# A minibinder against a DUF6624 domain: review of the interface

## The starting design

The target is a DUF6624 domain-containing protein from Weeksellaceae, and the sequence used here may be one domain of it.

Target sequence: MKKYGYPGKALVGDTLNTAVWYVIQHSELPIIEKYFPLIEQANKKGEVQTRHVAMMKDRMLMYQGKEQIYGTQGAGRLIIDPETHKEEWINFIWPIKNPEKVNELRRSVGIQMPVEEYAKSMEIDYSKKYTIEEIEKLKKKLDLPSIKTF

Starting binder, 64 residues: MFSVDSESFREDWKELEEILEIVFEEGLDSDEERKEAGERMLRILAKMDKEARKNGFSYFFSMI

Backbone model:
Amino acid sequence: MKKYGYPGKALVGDTLNTAVWYVIQHSELPIIEKYFPLIEQANKKGEVQTRHVAMMKDRMLMYQGKEQIYGTQGAGRLIIDPETHKEEWINFIWPIKNPEKVNELRRSVGIQMPVEEYAKSMEIDYSKKYTIEEIEKLKKKLDLPSIKTF
Amino acid sequence: MFSVDSESFREDWKELEEILEIVFEEGLDSDEERKEAGERMLRILAKMDKEARKNGFSYFFSMI
């Protein structure tokens, strides 16, 4: 029988810490908010990587409808062209609070890859940027349940 | 956020939340208990990811 080796094989000694972070990171906002202070405390003790705290903060900001700090979060939308009726999935980097400083901030939390390279690796056209207001209008115009985050 | 709504998926999330509460509120003292809890959580996540993929969702639990 094939063992469950996907995330645990590389981190057998840190299995609980990895699982806990992953579960909280992908939970609904109330759960993230409940546990985020404890993740911050664990980071101060060296038990959680600083980049993982940054990713969780960005996730919270995104779910709160706010601009993210470190550019670690993205979203996808299904767009239907009203003239041609063609469907298109678009993926985009969630709006960033201070784009001119984002790469400095990323480096400060241990994320070496600039956001432009990250977007390219995710096949995201980072030249197309959205504001929170534009994204909220898209949600109201789309009569589709297909929304994903990554 | 994952948007598929199923009874099995909600039960799996409930179990993950219960394990979180044990970990943070009661604590797990032995290395073996901590390893077993982590492995259980990862197995549940893998089950949920497999179920999500059957319903046409990719990257739901992918690490970024």
């Amino acid at each position: 029988m094939k063992k469950y080796g996907y995330p645990g094989k590389a981190l057998v000694g840190d299995t609980l810490n990895t699982a806990v972070w992953y579960v909280i990171q992908h939970s609904e906002l109330p759960i993230i908010e409940k546990y985020f202070p404890l993740i911050e405390q664990a980071n101060k003790k060296g038990e959680v990587q600083t980049r993982h705290v940054a990713m969780m903060k960005d996730r919270m900001l995104m779910y709160q409808g706010k601009e993210q700090i470190y550019g670690t979060q993205g979203a996808g939308r299904l767009i239907i062209d009203p003239e041609t009726h063609k469907e298109e999935w678009i993926n985009f980097i969630w709006p960033i609070k201070n784009p001119e400083k984002v790469n400095e901030l990323r480096r400060s939390v241990g994320i070496q890859m600039p956001v432009e390279e990250y977007a390219k690796s995710m096949e995201i056209d980072y030249s197309k940027k959205y504001t929170i207001e534009e994204i909220e209008k898209l949600k109201k115009k789309l009569d589709l349940p297909s929304i994903k985050t990554f | 956020m994952f948007s598929v709504d199923s009874e099995s998926f909600r039960e799996d999330w409930k179990e993950l939340e219960e394990i979180l509460e044990i970990v943070f509120e009661e604590g797990l003292d032995s290395d073996e208990e901590r390893k077993e809890a982590g492995e259980r959580m990862l197995r549940i996540l893998a089950k949920m990811d497999k179920e999500a993929r059957k319903n046409g969702f990719s990257y739901f639990f992918s690490m970024i």

Every structure and binding outcome below comes from computational prediction rather than measurement.

The binder lays two helices against a largely hydrophobic target helix that runs from T15 to H26. On binder helix 1, W13 meets target H26 and S27, L16 meets target V23, and V23 meets target L16. Binder L20 and F24 share target V20, I24 and Y35. On helix 2, binder R34 lies against target L16, while binder M41, L42 and L45 together cover target T15, A19, V20, Y22 and V23. The binder's C-terminal tail gathers around target Y22 and ends at target Y118.

Each step mutates the parent, meaning the best design so far, and is judged against it. All mutations are in the binder.

## The tail and the two helices

Step 1 makes E39R and F61V. Binder E39 only grazes target T15, while F61 rests on target H26 and hydrogen-bonds through its backbone to target Y22. Predicted binding is reduced. The binder moves, R39 stays marginal, and V61 holds no lasting contact. Losing the aromatic ring probably loosens the tail, though the charge reversal could also contribute.

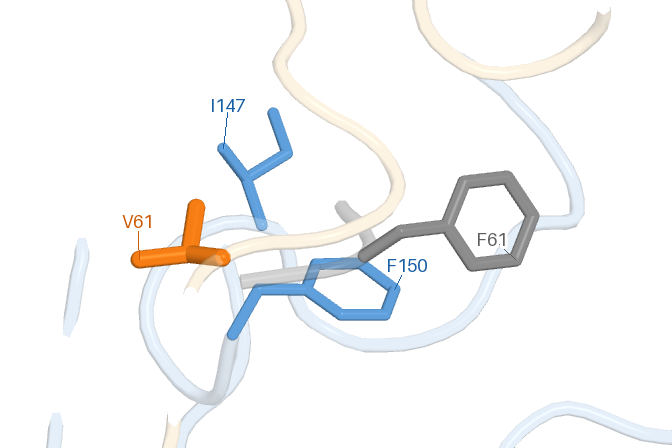
F61V near target I147 and F150, with the old binder laid onto the new pose, the old side chain gray, the new one orange and target residues blue. Throughout, dashed lines are the polar contacts of just the one model drawn; only those that persist from model to model count as bonds in the text.

Step 2 combines S3T, E17F and R34Y. Binder S3 is clear of the target, E17 brushes target I31, and R34 leans on target L16. The modelled interaction gets weaker. F17 reaches target S27, and Y34 touches target Y4 and L16 and hydrogen-bonds to the target K2 backbone. However, binder V23 leaves target L16 as the binder resettles, so peripheral gains may come at the expense of the main face.

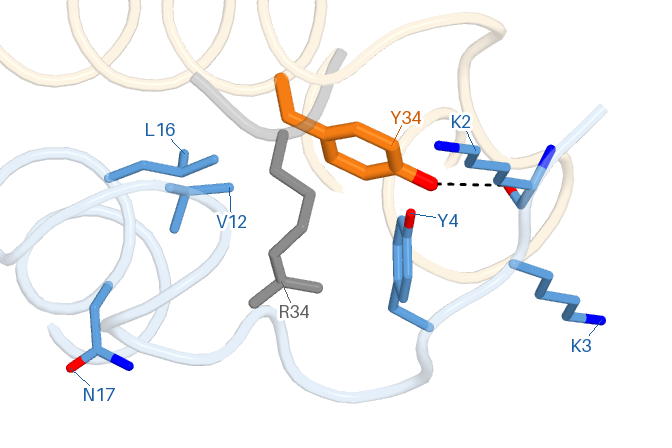
R34Y with target K2, Y4, V12 and L16.

Step 3 introduces L16M, G38N and F60N. Binder L16 sits on target V23, G38 lies close to target T15, L16 and A19, and F60 skims target H26. Predicted binding is greatly reduced, and the model cannot place the binder with confidence. Asparagine may crowd the space that glycine leaves between the helices, but any of the three could be responsible.

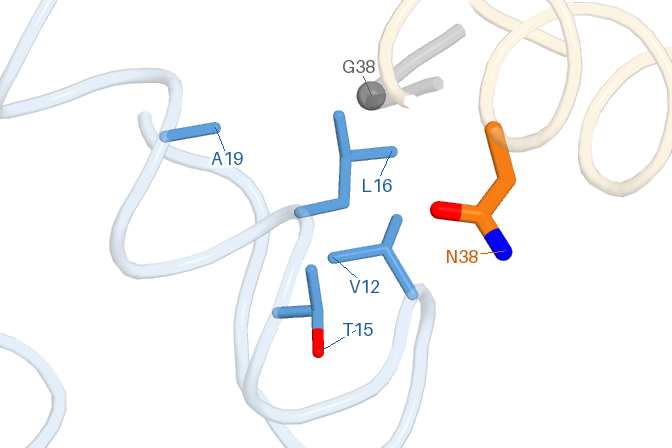
G38N with target V12, T15, L16 and A19.

Step 4 pairs E21Y with K35F, at binder positions that lightly touch target Y35 and T15, respectively. The pair is expected to reduce affinity. Y21 still makes little contact, while F35 settles on target V12 and L16 with the binder repositioned. The added hydrophobic contact does not explain the decline.

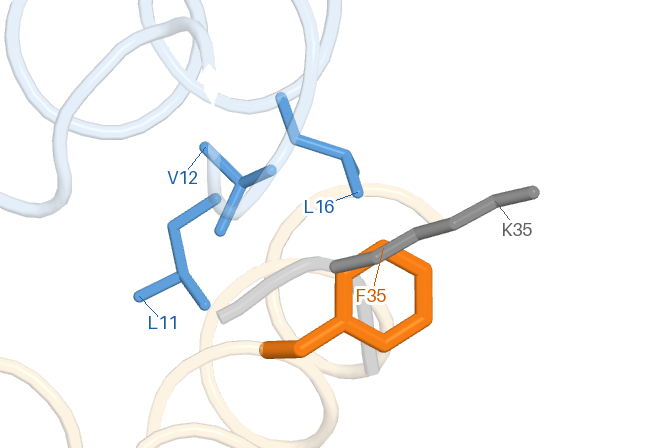
K35F with target L11, V12 and L16.

## The C-terminus and the surface around target L16

Step 5 makes M63V and I64V, where binder M63 lies on target Y22 and I64 on target Y118. Predicted binding is essentially unchanged. In an adjusted pose, V63 just reaches target Y118, and V64 nestles among target M55, T72 and Y118. The tail seems flexible enough to trade one contact for another.

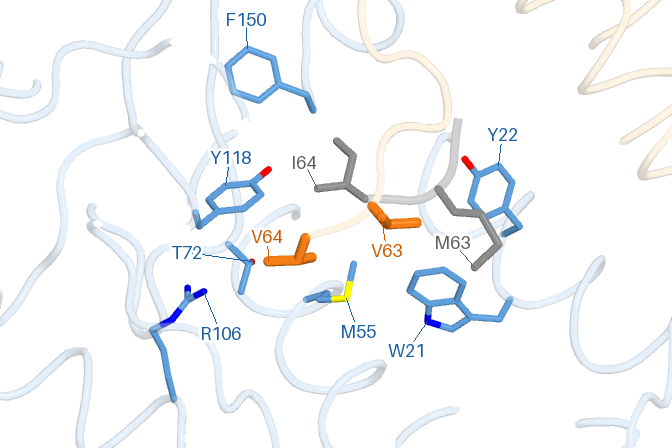
I64V and M63V with target Y22, M55, T72 and Y118.

Step 6 shortens two side chains with R34S and L42V. Binder R34 covers target L16, and L42 covers target T15 and A19. The modelled interaction weakens. Both replacements make only glancing contact, although the displaced binder gains a hydrogen bond from its F60 backbone to target Y22. The shorter side chains probably leave the target helix less well covered.

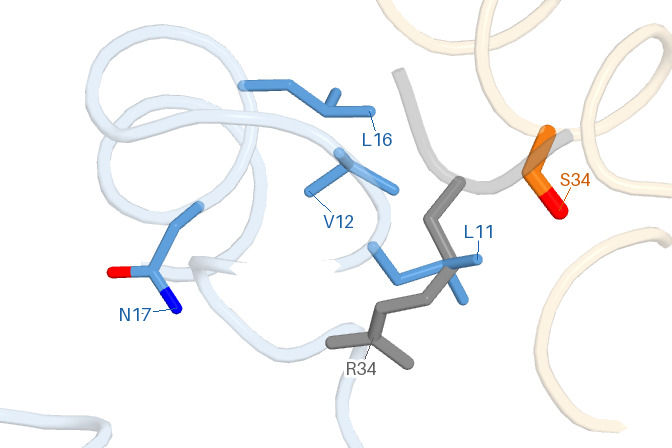
R34S with target L11, V12 and L16.

Step 7 brings E17I, E21D and K35W, at binder positions that brush target I31, Y35 and T15, respectively. Predicted binding is reduced. I17 stays peripheral, D21 hydrogen-bonds to target Y35, and W35 lies on target V12 and L16, while binder V23 slips off target L16. As in step 4, an aromatic at binder position 35 may pull the helices out of register, though both steps also change position 21.

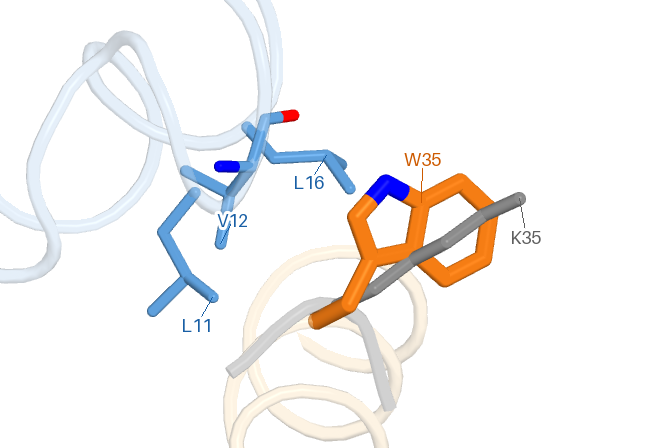
K35W with target L11, V12 and L16.

Step 8 tests V23Y and A46I. Binder V23 touches target L16, and A46 has no regular partner. These mutations are expected to reduce affinity. Y23 moves to target V20, and I46 remains unengaged. Binder F60 gains target Y22, but binder L42 loses target A19. Tyrosine is plausibly too large for the valine's place and displaces the neighbouring helix.

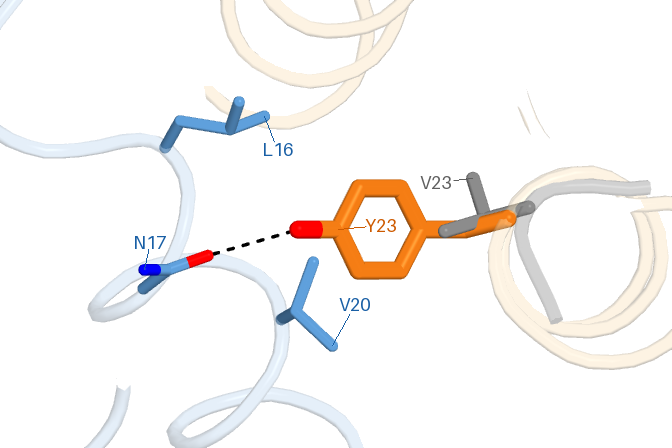
V23Y with target L16, N17 and V20.

Step 9 applies A37L and A46G. Binder A37 is at the fringe of target L16, and A46 is off the interface. Predicted binding stays about the same. Neither replacement adds contact, though a change in seating brings binder F2 to target P145. Both positions appear to lie outside the closely fitted area.

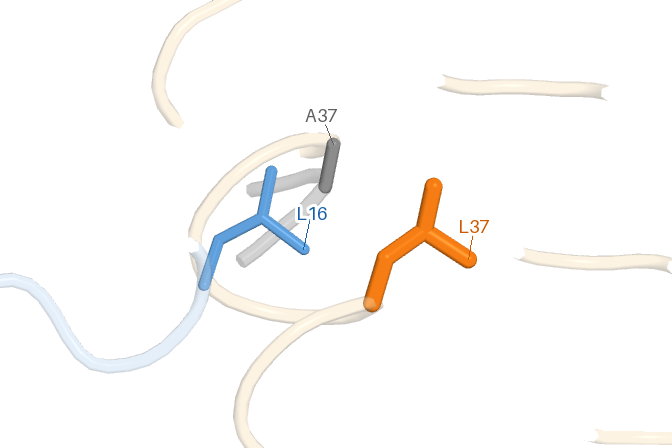
A37L with target L16.

## Helix 2 and the tail along target T15 to V23

Step 10 makes L42A and M63N, replacing binder residues that rest on target T15 and A19 and on target Y22, respectively. The modelled interaction gets weaker. A42 hardly reaches target T15, and N63 moves to target M55. The binder gains hydrogen bonds to target K3, G5 and Y35, but its V23 and R34 both leave target L16. Together with step 6, this suggests that position 42 needs leucine's reach.

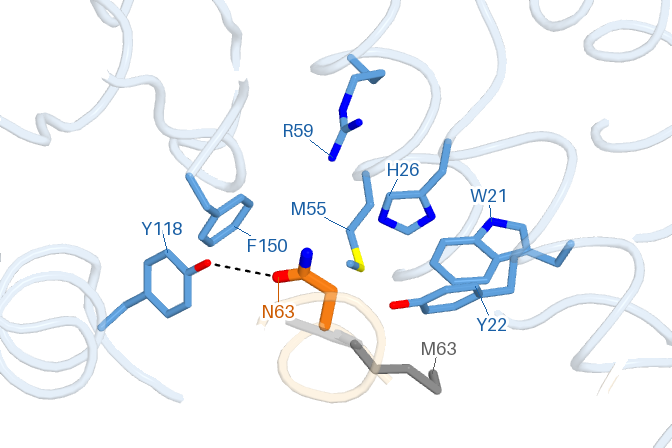
M63N with target Y22, H26, M55 and Y118.

Step 11 couples R34Y with S62M. Binder R34 contacts target L16, and the S62 backbone hydrogen-bonds to target Y22. Predicted binding is reduced. Y34 again bonds to the target K2 backbone and, with binder D31, engages target Y4 and L11, while M62 comes free. Binder L20, V23 and M41 lose target V20, L16 and A19, respectively, and these central losses probably outweigh the gains.

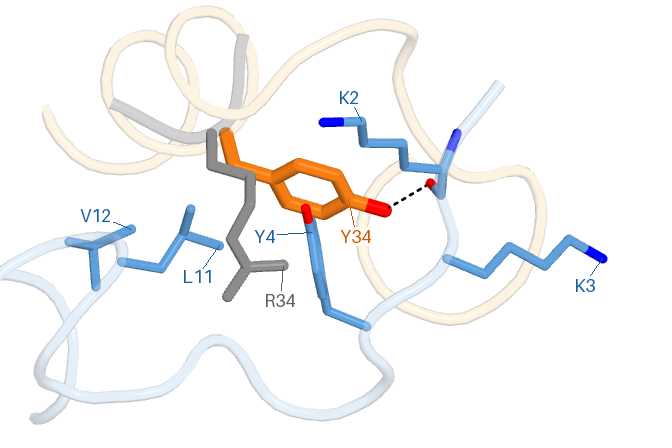
R34Y with target K2, Y4 and L11, the old binder laid onto the new pose.

Step 12 combines G38R, L42Y and L45Q. In the parent, these binder positions follow the target helix: G38 near T15, L16 and A19, L42 on T15 and A19, and L45 on Y22 and V23. Expected affinity drops sharply, and no reliable arrangement emerges. Added bulk and polarity probably suit this close hydrophobic seam poorly, although the three effects cannot be separated.

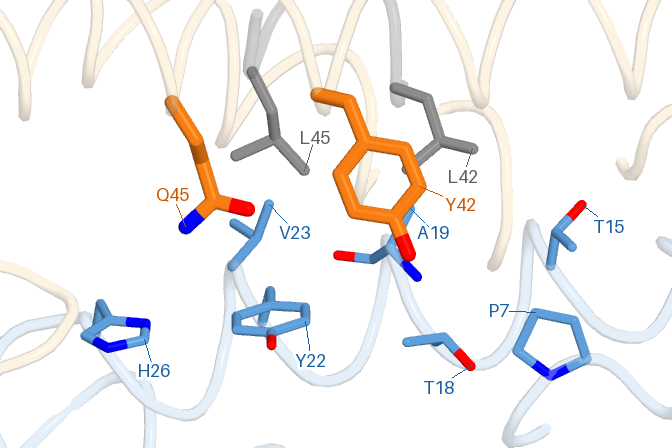
L42Y and L45Q with target T15, A19, Y22 and V23.

## The leucines and the patch at target V20 and Y35

Step 13 makes L20I and F24W. Both original binder residues touch target V20, I24 and Y35, and F24 also reaches target L38. The modelled interaction becomes much weaker. I20 meets target V23 and Y35, while W24 keeps the old partners and adds target G5, Y6 and I39. Binder E25, F60 and I64 also gain contacts, but binder V23 and R34 lose target L16, and M41 loses target A19. The larger ring may wedge the helices away, with the branched isoleucine possibly contributing.

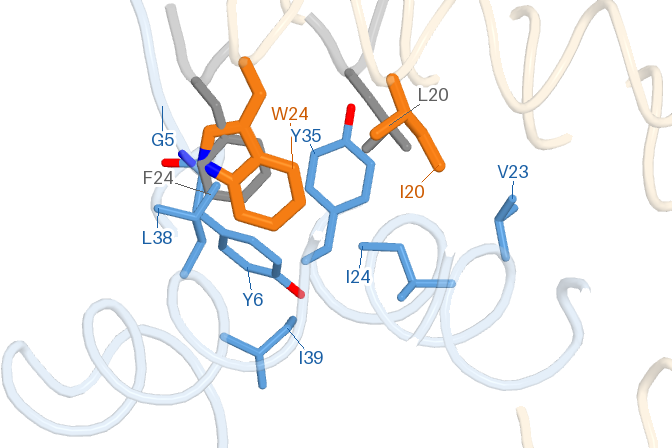
F24W and L20I with target G5, Y6, V23, I24, Y35 and L38.

Step 14 introduces L16F and L45M. Binder L16 and L45 both contact target V23, and L45 also contacts target Y22. Predicted binding is greatly reduced, with the binder's placement left uncertain. Both replacements are hydrophobic, so shape probably matters around target V23, whether the trouble lies in one mutation or both.

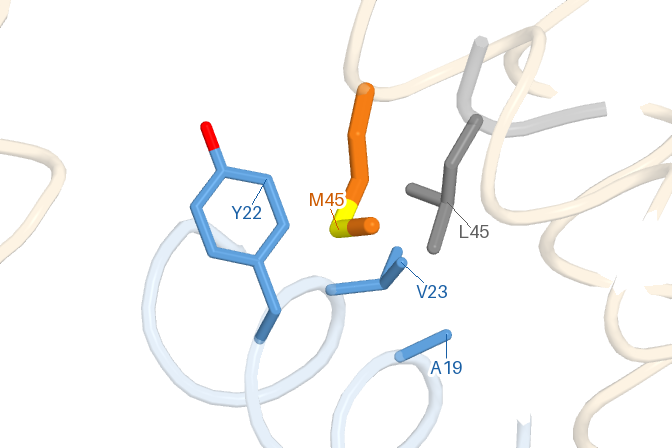
L45M with target A19, Y22 and V23.

Step 15 pairs M1S with F24L. Binder M1 is free of the target, and F24 touches target V20, I24, Y35 and L38. Predicted binding is improved, and this design becomes the parent. L24 keeps target V20 and Y35, and it meets target G5 through both close contact and a backbone-to-backbone hydrogen bond. With the binder reseated, its E25 bonds to target Y35, and its F9 and F57 reach target L144 and K141. The smaller side chain may let helix 1 sit more comfortably, though M1S is not tested separately.

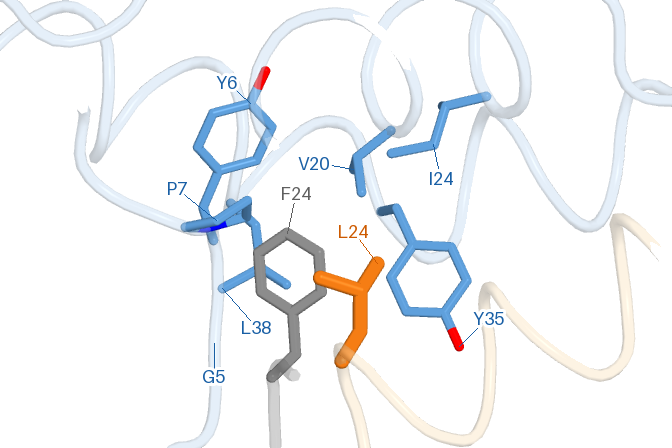
F24L with target G5, V20, I24, Y35 and L38.

## The tail and the target face opposite helix 2

Step 16 makes F57L, M63N and I64Q. In the new parent, binder F57 lies on target K141, L142 and I147, M63 on target Q73, G74, Y118 and M122, and I64 on target W21, Y22 and H26. The mutations are expected to enhance affinity, and all three are carried forward.

L57 disengages and N63 only brushes target M113. Q64 lies against target T72 and Y118 and hydrogen-bonds to target R106, to the target T72 backbone and, through its own backbone, to target R51. Binder F9, L20 and R34 give up target L144, Y35 and V12, respectively. Glutamine's amide can both donate and accept hydrogen bonds, so it plausibly anchors the tail, but no variant isolates its effect.

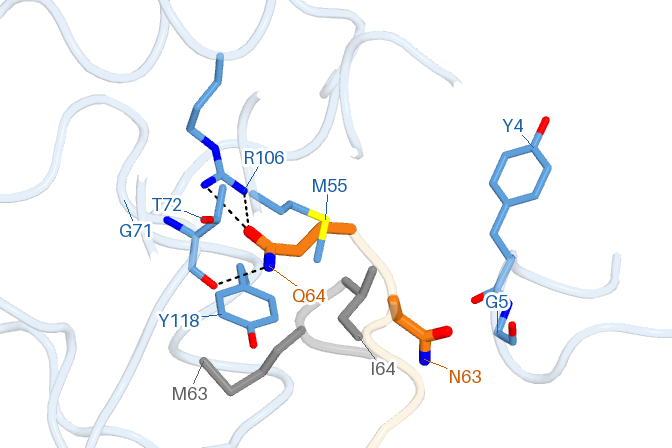
I64Q and M63N with target M55, T72, R106 and Y118, the old binder laid onto the new pose.

Step 17 tests G38F and S58W. Binder G38 lies near target T15, L16 and A19, and S58 skims target M122 and F150. The modelled interaction gets far weaker. F38 contacts target P7, V12 and L16, while W58 finds no stable partner. The binder picks up contacts with target Y4, Y22 and Y35, but its L20 leaves target V20 and its V23 and R34 leave target L16. As in steps 3 and 12, a side chain at binder position 38 probably obstructs close approach.

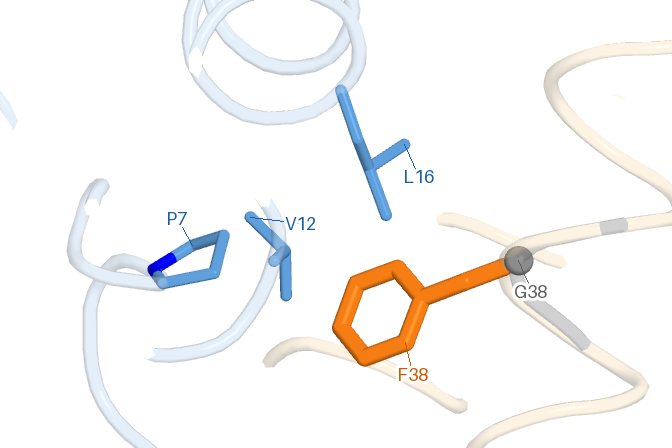
G38F with target P7, V12 and L16, the old binder laid onto the new pose.

Step 18 combines F2R, R34Y and K50R. Binder F2 rests on target F150, R34 on target L16, and K50 on nothing consistently. Predicted binding is about unchanged, so the parent stays. Neither new arginine engages. Y34 touches target K2, Y4, V12 and L16 and bonds to the K2 backbone. Binder L28 and D31 add hydrogen bonds, and D31 forms a salt bridge with target K2. Unlike in steps 2 and 11, the pose holds, which may explain why tyrosine is tolerated here.

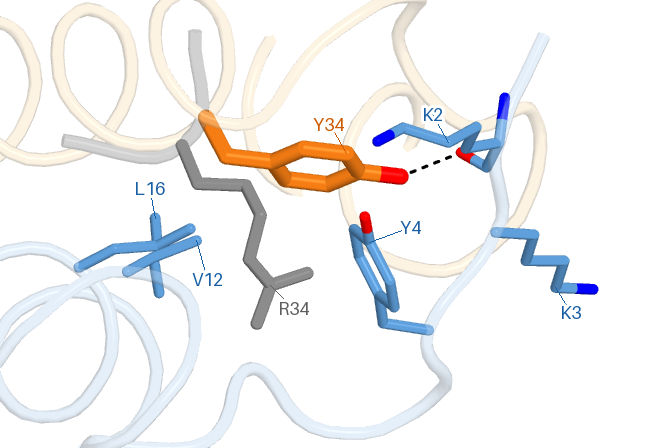
R34Y with target K2, Y4, V12 and L16.

Step 19 makes D31Q, R34A and D49W. Binder D31 grazes target V12, R34 covers target L16, and D49 is unengaged. Predicted binding is strongly reduced. Q31 and A34 move to target L11, and W49 just reaches target Y22. Binder L20, V23 and F60 lose target V20, L16 and H26, respectively. As with serine in step 6, a short residue at binder position 34 may fail to hold helix 2 in place.

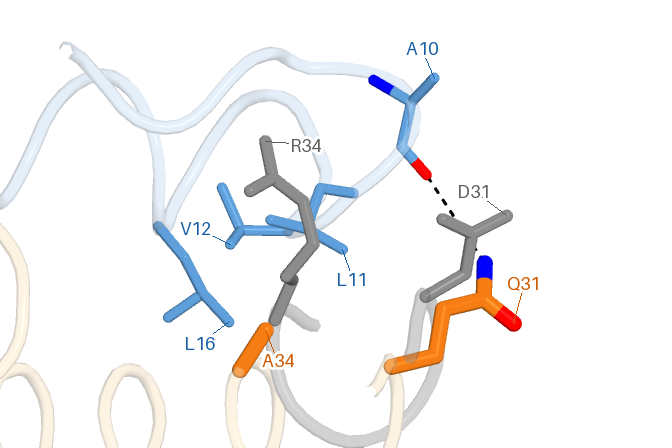
R34A and D31Q with target L11, V12 and L16.

## The resulting complex

The best design is the one from step 16, carrying M1S, F24L, F57L, M63N and I64Q. Its predicted binding is greatly improved over the start, and its interface is modelled with confidence.

Final binder: SFSVDSESFREDWKELEEILEIVLEEGLDSDEERKEAGERMLRILAKMDKEARKNGLSYFFSNQ

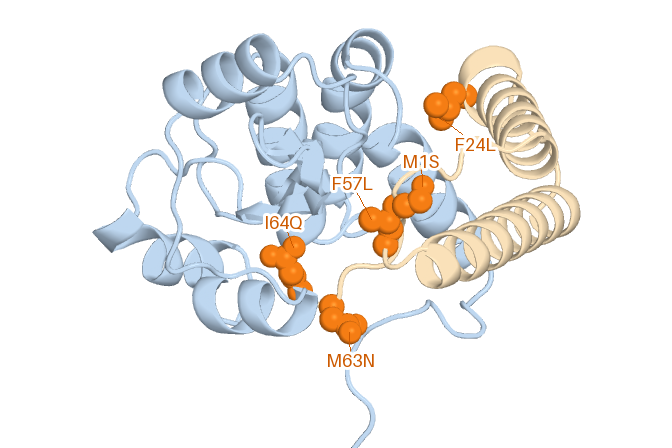
The whole final complex, with the target pale blue, the binder pale orange and side chains that differ from the start as orange spheres.

## What this target wants

The predictions favor a close hydrophobic fit along target T15 to H26, carried by binder W13, L16, L20, V23, M41, L42 and L45. They favor leucine at binder positions 16, 20, 42 and 45, glycine at 38, and a side chain long enough to cover target L16 at 34. Binder V23 on target L16 is a useful sign of good seating, since predicted binding falls whenever that contact is lost.

At the edges, the favored design has binder L24 on target V20 and Y35, with binder E25 forming a salt bridge to target K34 and a hydrogen bond to target Y35. Its tail keeps aromatics, F60 on target H26 and F61 on target Y6, P7 and Y22, and ends in a polar Q64 bonded to target R51, T72 and R106.

The predictions argue against any added bulk at binder position 38, large aromatics at 23, 24 or 35, and short side chains at 34 or 42, although each was tested alongside other mutations. Above all, they disfavor extra peripheral contacts that draw the binder off target L16, A19 and V20.